Interviewer: The target is a bacterial PDZ domain-containing protein.

Target sequence: MFVLLLCLFLQAPAAFGKEAFGGVGIDGVPRADGTIVVRQLVAGGPAHLAGIKAGDVITQVDGTPTQGSDFKFIVERRLRGRAGTPVLILVRRPGNPKTLSFNLVRRQLKIGGAGKKVNQKGE

Starting minibinder sequence: EDLDEKPLTDEQRKYFRQKLEELKKNGLSSSDFWDFFGKIAKENKGDFDLEDLHDVMREFAEENGIDPLEFFFY

Folding the sequences together gives this model.
């Protein structure tokens, strides 16, 4: 007999006033020229699944060059956005002379997941 | 270039931690973190490795109960 039906309508997040931010799951380090070096990735996140790797240098996000741009602006207004929306990221990968292009879909980045590791260095 | 960057000195580490404490006093936000990081990176003429600063910022955030997913992932 299934008696747990009481909790079926799940608890709506108490943080209704703050929509979950959407992103691509990149931890990056800005350079003096404004480009952003990928340091690590959320395992299973959009960037990780698409093949972006640590060491990649982000050179453009949704048509905006990172070079010469304000880091806060790129993060807030280009990388992050509403979950489910598309974002185009261009990178330069060390050892590869061609710019790589990644069409990603922003996902809700989970805060304080069930003890899950955020990223593994090797990837 | 990473080849030209130097590790943070103890003095630089102390300085950056003091600046982060000042941000905390004014209500630490992710926007302030990104502004801080970006401005320092823009002024860094190869003086130190920005990955070391990133580590200082992560340590500081963890000490203050800040979820790194909120402040360091985009």
């Amino acid at each position: 007999m299934f008696v747990l039906l009481l909790c079926l309508f799940l608890q709506a997040p108490a943080a209704f006033g703050k929509e979950a931010f959407g992103g691509v799951g990149i931890d990056g380090v800005p350079r003096a020229d404004g480009t952003i070096v990928v340091r690590q990735l959320v395992a299973g996140g959009p960037a990780h699944l698409a093949g972006i790797k640590a060491g990649d240098v982000i050179t453009q996000v949704d048509g905006t060059p990172t070079q010469g741009s304000d880091f806060k602006f790129i993060v807030e207004r280009r990388l992050r956005g509403r979950a489910g929306t598309p974002v185009l990221i261009l990178v330069r990968r060390p050892g590869n002379p061609k710019t790589l292009s990644f069409n990603l879909v922003r996902r809700q980045l989970k805060i304080g997941g069930a003890g899950k590791k955020v990223n593994q260095k090797g990837e | 270039e990473d080849l030209d960057e130097k590790p943070l000195t103890d003095e630089q580490r102390k300085y950056f931690r003091q600046k982060l404490e000042e941000l905390k006093k004014n209500g630490l936000s992710s926007s302030d973190f990104w502004d801080f990081f970006g401005k320092i990176a823009k002024e860094n003429k190869g003086d130190f490795d920005l990955e070391d600063l990133h580590d200082v910022m992560r340590e500081f955030a963890e000490e203050n109960g800040i979820d790194p997913l909120e402040f360091f992932f985009y």

Designer: All structures and binding effects here are computed, and only experiments could confirm them.

Interviewer: What does W34R do, in the binder's second helix?

Designer: It is predicted to diminish binding. Trp34 lies against the target's Phe71, Lys72, Val75, Glu76 and Arg80. Arginine keeps most of that packing and forms a salt bridge with Glu76, but brings its positive charge near Arg80. The broad indole ring probably suits this partly hydrophobic surface better, so tryptophan stays.

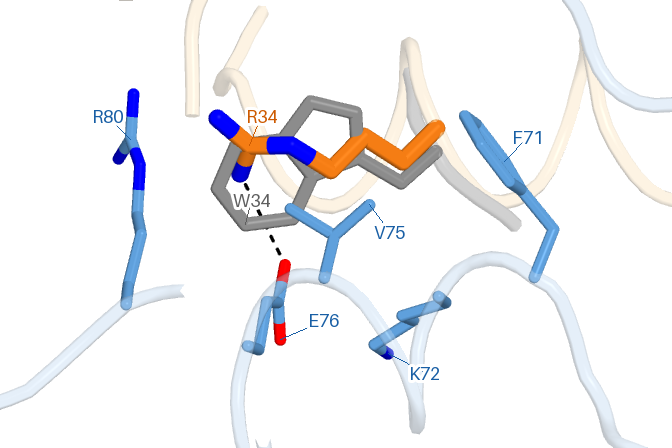
W34R by the target's Phe71, Val75, Glu76 and Arg80, with the old side chain gray, the new one orange and target residues blue. The close-ups each come from a single predicted structure, whose polar contacts are dashed; some don't hold up in repeat predictions, and the text doesn't count them.

Interviewer: And R58K, in the third helix?

Designer: Predicted binding hardly moves. Lysine preserves the salt bridge to the target's Asp27 and avoids arginine's close approach to the like-charged Arg39. Either cation seems to serve, and the current lead keeps Arg58.

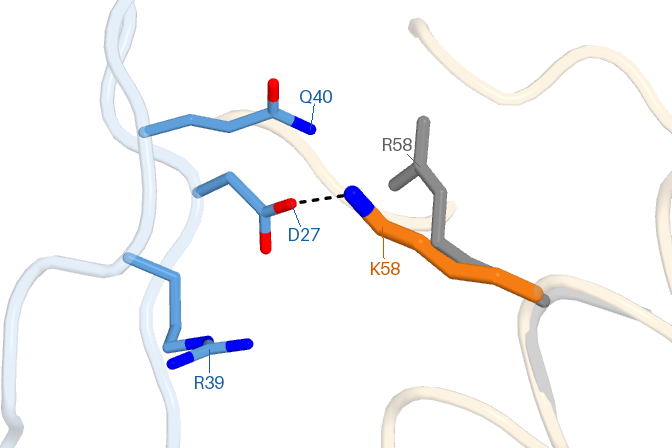
R58K beside the target's Asp27, Arg39 and Gln40.

Interviewer: How does D35S fare?

Designer: It is computed to be neutral. In the second helix, Asp35 rests against the target's Lys72, close to the negative Asp70. Serine removes that like-charge pairing but only grazes Lys72, so the effects may cancel or both be small.

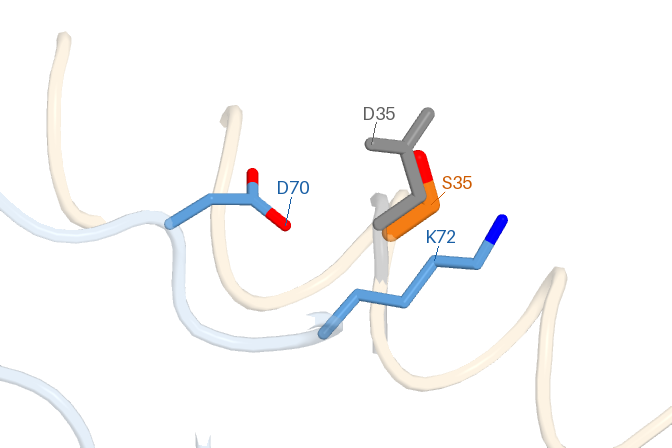
D35S with the target's Asp70 and Lys72.

Interviewer: What about D2Q, near the N-terminus?

Designer: No real change is predicted. Neither aspartate nor glutamine makes a lasting target contact from this loop, so the charge appears to matter little.

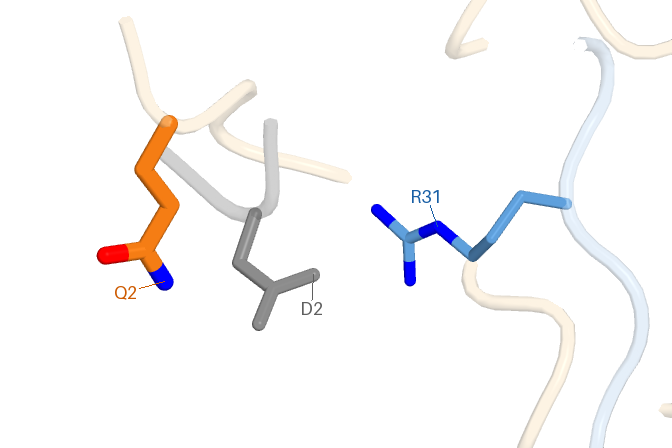
D2Q shown with the target's Arg31.

Interviewer: What happens with F73S, near the other end?

Designer: That mutation is computed to be unfavorable. Phe73 nestles against the target's Ile26, Asp27, Gln40, Val42 and Val118. Serine retains just the backbone hydrogen bond to Arg80, and the binder's Glu70 loses its own bond to that arginine. A small polar group likely leaves too much hydrophobic surface uncovered, and Phe73 is kept.

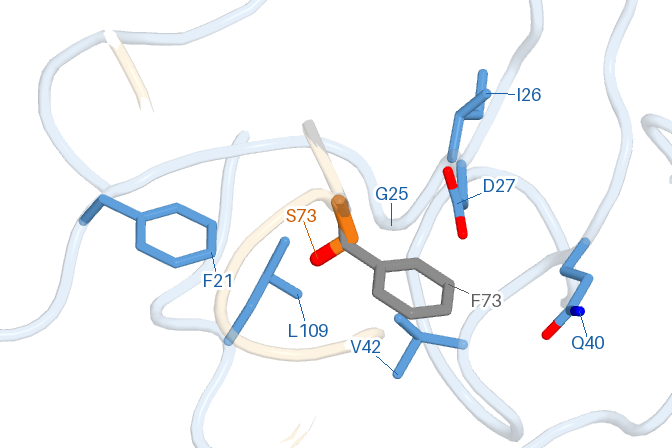
F73S among the target's Ile26, Asp27, Gln40 and Val42.

Interviewer: Back at position 2, what does D2H give?

Designer: Essentially the same predicted binding as the current lead. Where aspartate has no stable contact, histidine merely brushes the target's Arg31, apparently too lightly to count.

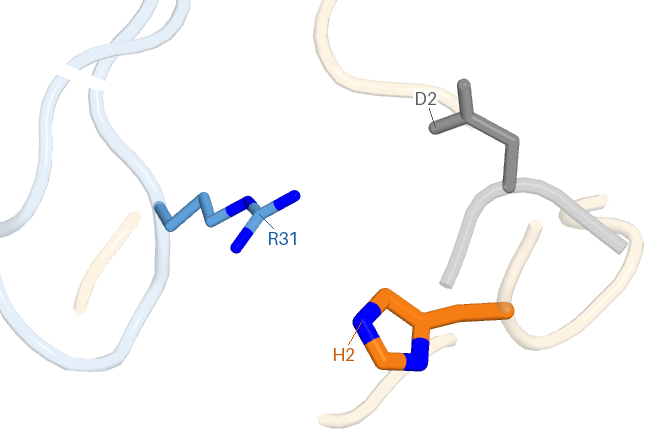
D2H and the target's Arg31, with the old binder overlaid on the new pose.

Interviewer: And L69I, in the fourth helix?

Designer: The computed effect is neutral. Leu69 contacts the target's Leu109, Lys110 and Ile111, whereas isoleucine meets Phe21 and Leu109. That looks like an even exchange of hydrophobic contacts, and leucine remains.

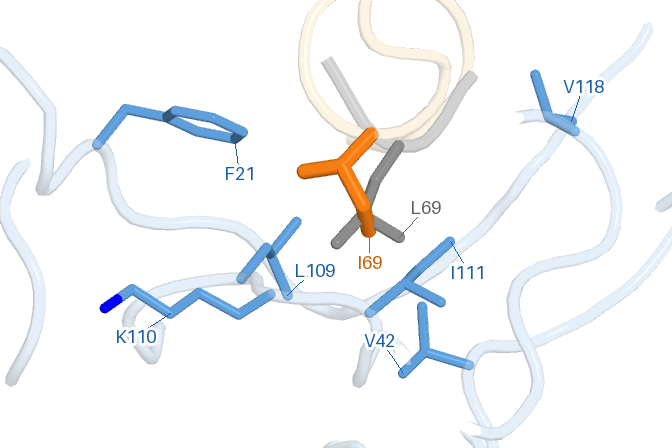
L69I near the target's Phe21, Leu109, Lys110 and Ile111.

Interviewer: How does the D35W candidate compare?

Designer: It is predicted neither to boost nor to diminish binding. Like serine, tryptophan removes the charge near the target's Asp70 and only skims Lys72. Its large ring evidently finds little to rest on.

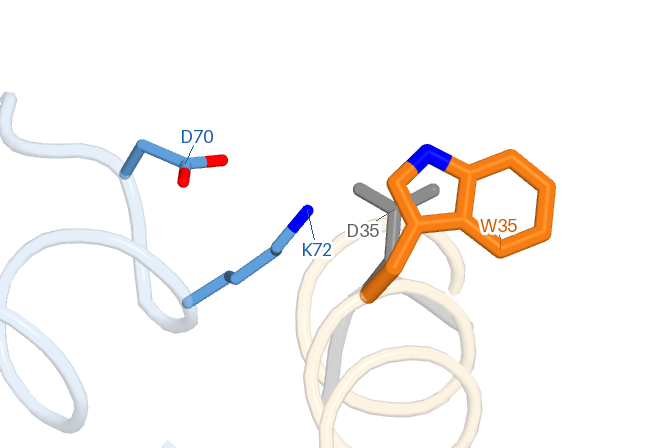
D35W alongside the target's Asp70 and Lys72.

Interviewer: What comes of L50F, in the third helix?

Designer: Binding is predicted to diminish. Leu50 lightly touches the target's Val29, Pro30 and Arg31, and phenylalanine settles against Val29. The contacts don't explain the loss, but firmer packing is clearly no guarantee of improvement. The candidate is dropped.

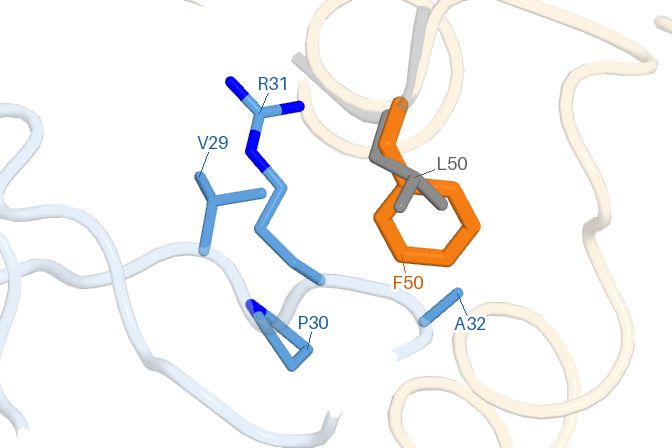
L50F by the target's Val29, Pro30, Arg31 and Ala32.

Interviewer: What about L69V?

Designer: Computed binding stays about level. Valine still reaches the target's Leu109 and Ile111, gives up Lys110, and hydrogen-bonds to Arg80 through its backbone. Together with isoleucine, it suggests this spot accepts aliphatic side chains of different shapes.

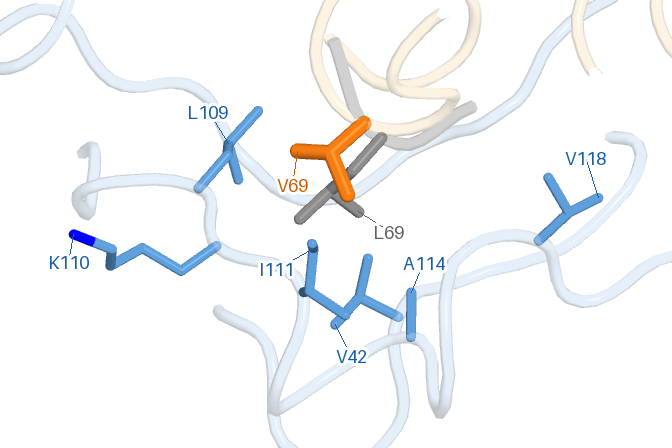
L69V with the target's Leu109, Lys110 and Ile111.

Interviewer: And E51D, in the third helix?

Designer: This one is computed to be neutral. Glu51 has only a glancing contact with the target's Val29. Aspartate adds a salt bridge and a backbone hydrogen bond with Arg39, and the binder's His54 also bonds to that arginine. Water may compete well for these polar groups, leaving no net gain.

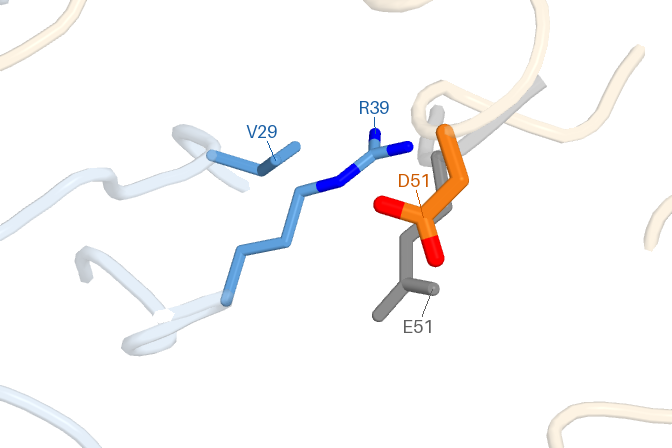
E51D next to the target's Val29 and Arg39.

Interviewer: What does F72L do, in the binder's fourth helix?

Designer: It is predicted to diminish binding. Phenylalanine and leucine both make only faint contact with the target's Ile26, Asp27 and Gly28, and the binder's Phe73 even gains packing on Ile111. Target contacts don't account for this result; perhaps the ring supports the binder's own structure.

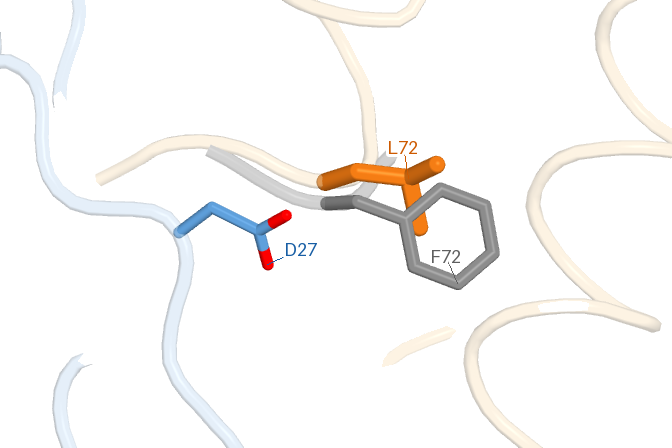
The binder's F72L mutation with the target's Asp27.

Interviewer: And F72Y?

Designer: Tyrosine is computed to be unfavorable too. It presses more firmly on the target's Asp27, while the binder's Tyr74 loses packing on Gly28 and gains some on Arg80. The added hydroxyl may unsettle the tail. This position seems sensitive to both shape and polarity, and Phe72 stays.

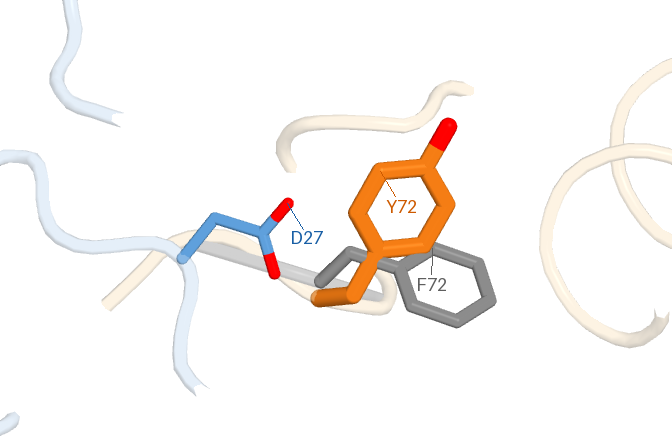
The binder's F72Y mutation beside the target's Asp27.

Interviewer: How about E70D, in the same helix?

Designer: Little difference is predicted. Both residues hydrogen-bond to the target's Arg80 through the binder's backbone, which a shorter side chain can leave intact.

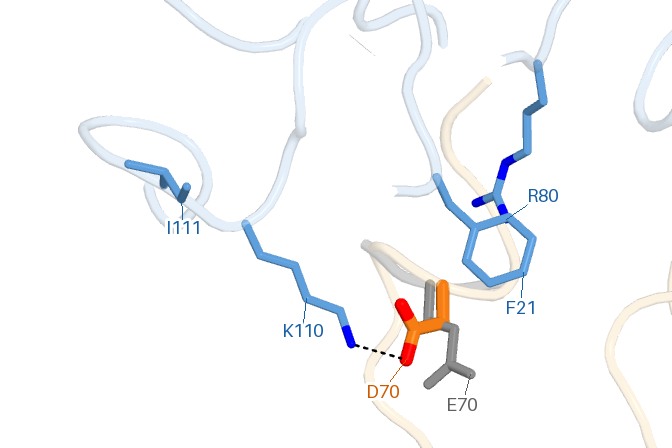
The binder's E70D mutation with the target's Phe21, Arg80, Lys110 and Ile111.

Interviewer: What follows from the charge reversal D55K?

Designer: Computed binding is about unchanged. Asp55, in the third helix, forms a salt bridge with the target's Arg39, and lysine holds no contact at all. That bridge seems dispensable, though with nothing gained, the current lead is still the starting design.

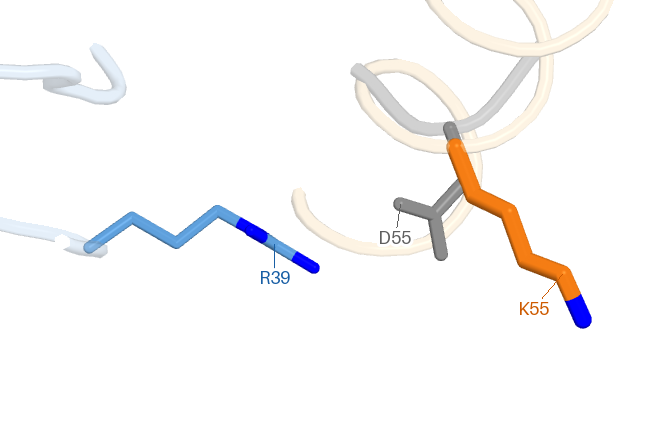
D55K near the target's Arg39.

Interviewer: Returning to position 51, what does E51F do?

Designer: It is predicted to boost binding, and this candidate becomes the current lead. Where glutamate just grazes the target's Val29, phenylalanine lies across Val29, Val37 and Arg39 on the strands. Its backbone and the binder's His54 both hydrogen-bond to Arg39, and the binder's Arg58 no longer crowds that arginine. Aspartate makes those same hydrogen bonds without benefit, so the likelier source of the gain is the ring covering the valines and the arginine's long side chain.

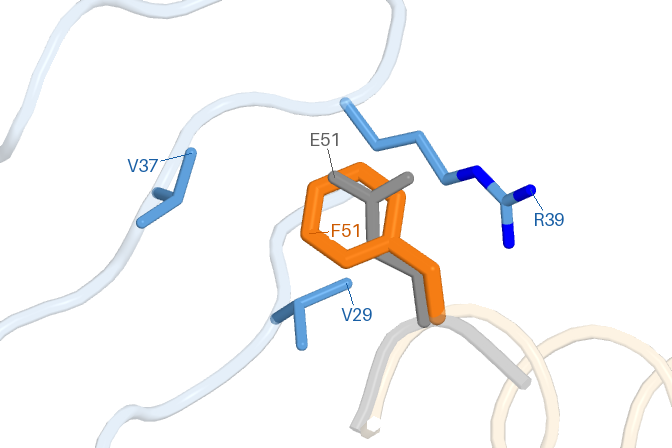
E51F with the target's Val29, Val37 and Arg39.

Interviewer: With Phe51 in place, how does G38M fare?

Designer: It is computed to be strongly unfavorable. Gly38, in the second helix, just touches the target's Pro30 and Phe71. With methionine, no reliable bound arrangement emerges, so its contacts can't be described. Possibly the helix sits too close to the target to leave room for that side chain. Glycine is retained.

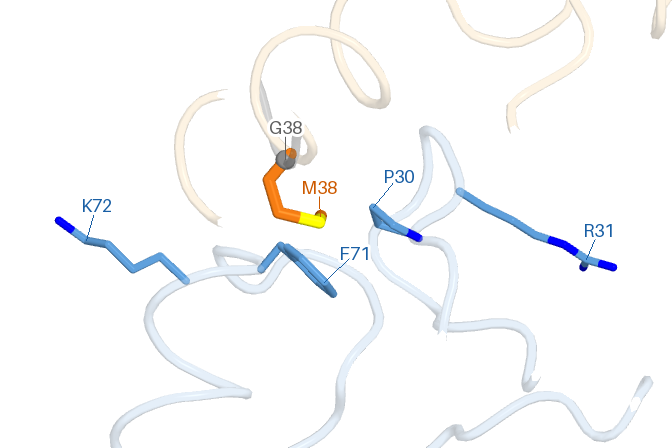
G38M with the target's Pro30, Arg31, Phe71 and Lys72, the variant overlaid on the earlier design's pose.

Interviewer: And L50E?

Designer: Glutamate is predicted to boost binding, so it joins Phe51 in the current lead. Leucine only skirts the target's Val29 and Pro30. Glu50 lies along Arg31, forms a salt bridge with it and hydrogen-bonds to the backbone of Ala32, although the binder's Tyr74 loses its packing on Ile26. Given the earlier result for phenylalanine here, this site seems to reward a charged hydrogen-bond acceptor over hydrophobic bulk.

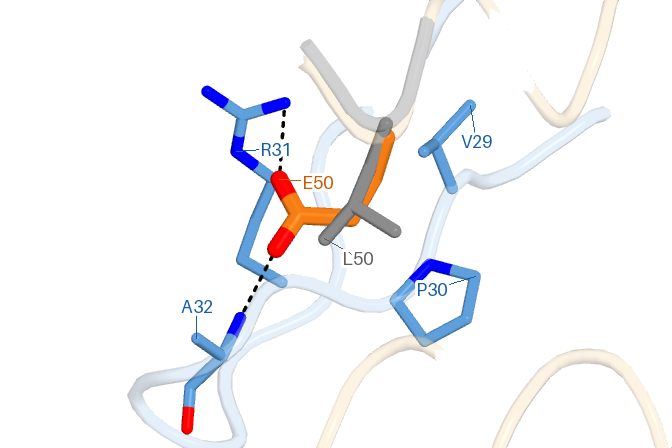
L50E with the target's Val29, Pro30, Arg31 and Ala32, the old binder overlaid on the new pose.

Interviewer: What is the effect of F72N?

Designer: Predicted binding diminishes sharply, and the mutation is not kept. Asparagine still grazes the target's Ile26 and Asp27 but no longer Gly28, and the binder's Phe51 loses its backbone bond to Arg39. Those small shifts hardly explain so large a drop. As with leucine and tyrosine, I infer that phenylalanine's nonpolar ring helps hold the binder's tail in shape.

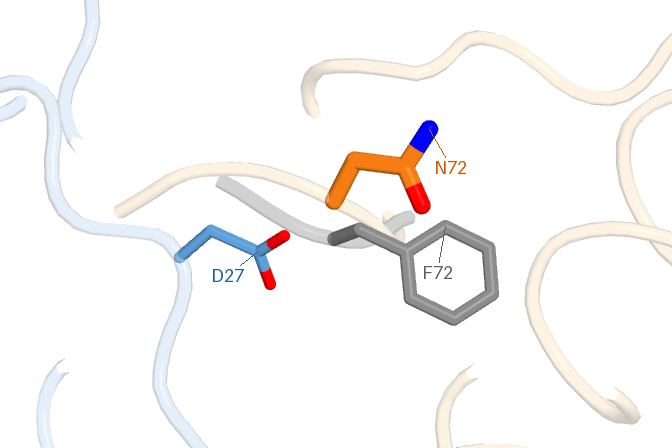
The binder's F72N mutation near the target's Asp27.

Interviewer: Which design comes out best overall?

Designer: The one carrying E51F and L50E, which has a confidently modelled interface and is predicted to bind better than the start.

Final sequence: EDLDEKPLTDEQRKYFRQKLEELKKNGLSSSDFWDFFGKIAKENKGDFDEFDLHDVMREFAEENGIDPLEFFFY

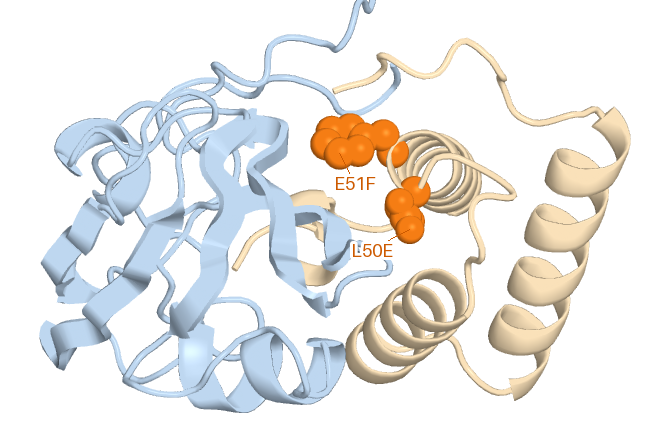
The whole final complex, with the target pale blue, the binder pale orange and the side chains that differ from the start as orange spheres.

Interviewer: So what does this target want from a binder?

Designer: The predictions favor aromatic rings on its hydrophobic patches: the binder's Trp34 against the target's Phe71 and Val75, Phe51 over Val29 and Val37, and Phe73 by Ile26 and Val42. They also favor an acidic residue at binder position 50, reaching the target's Arg31 and the Ala32 backbone. The binder's C-terminal Tyr74 makes backbone hydrogen bonds with the target's Val24, Gly25 and Ile26, as is typical of PDZ ligands, though no mutation tests its importance.

Elsewhere on the binder, position 58 takes either arginine or lysine, position 69 accepts several aliphatic residues, and positions 2, 35, 55 and 70 tolerate the changes tried. The predictions argue against bulk at position 38, phenylalanine at 50, giving up the rings at 34 or 73, and replacing the binder's Phe72, however little it touches the target.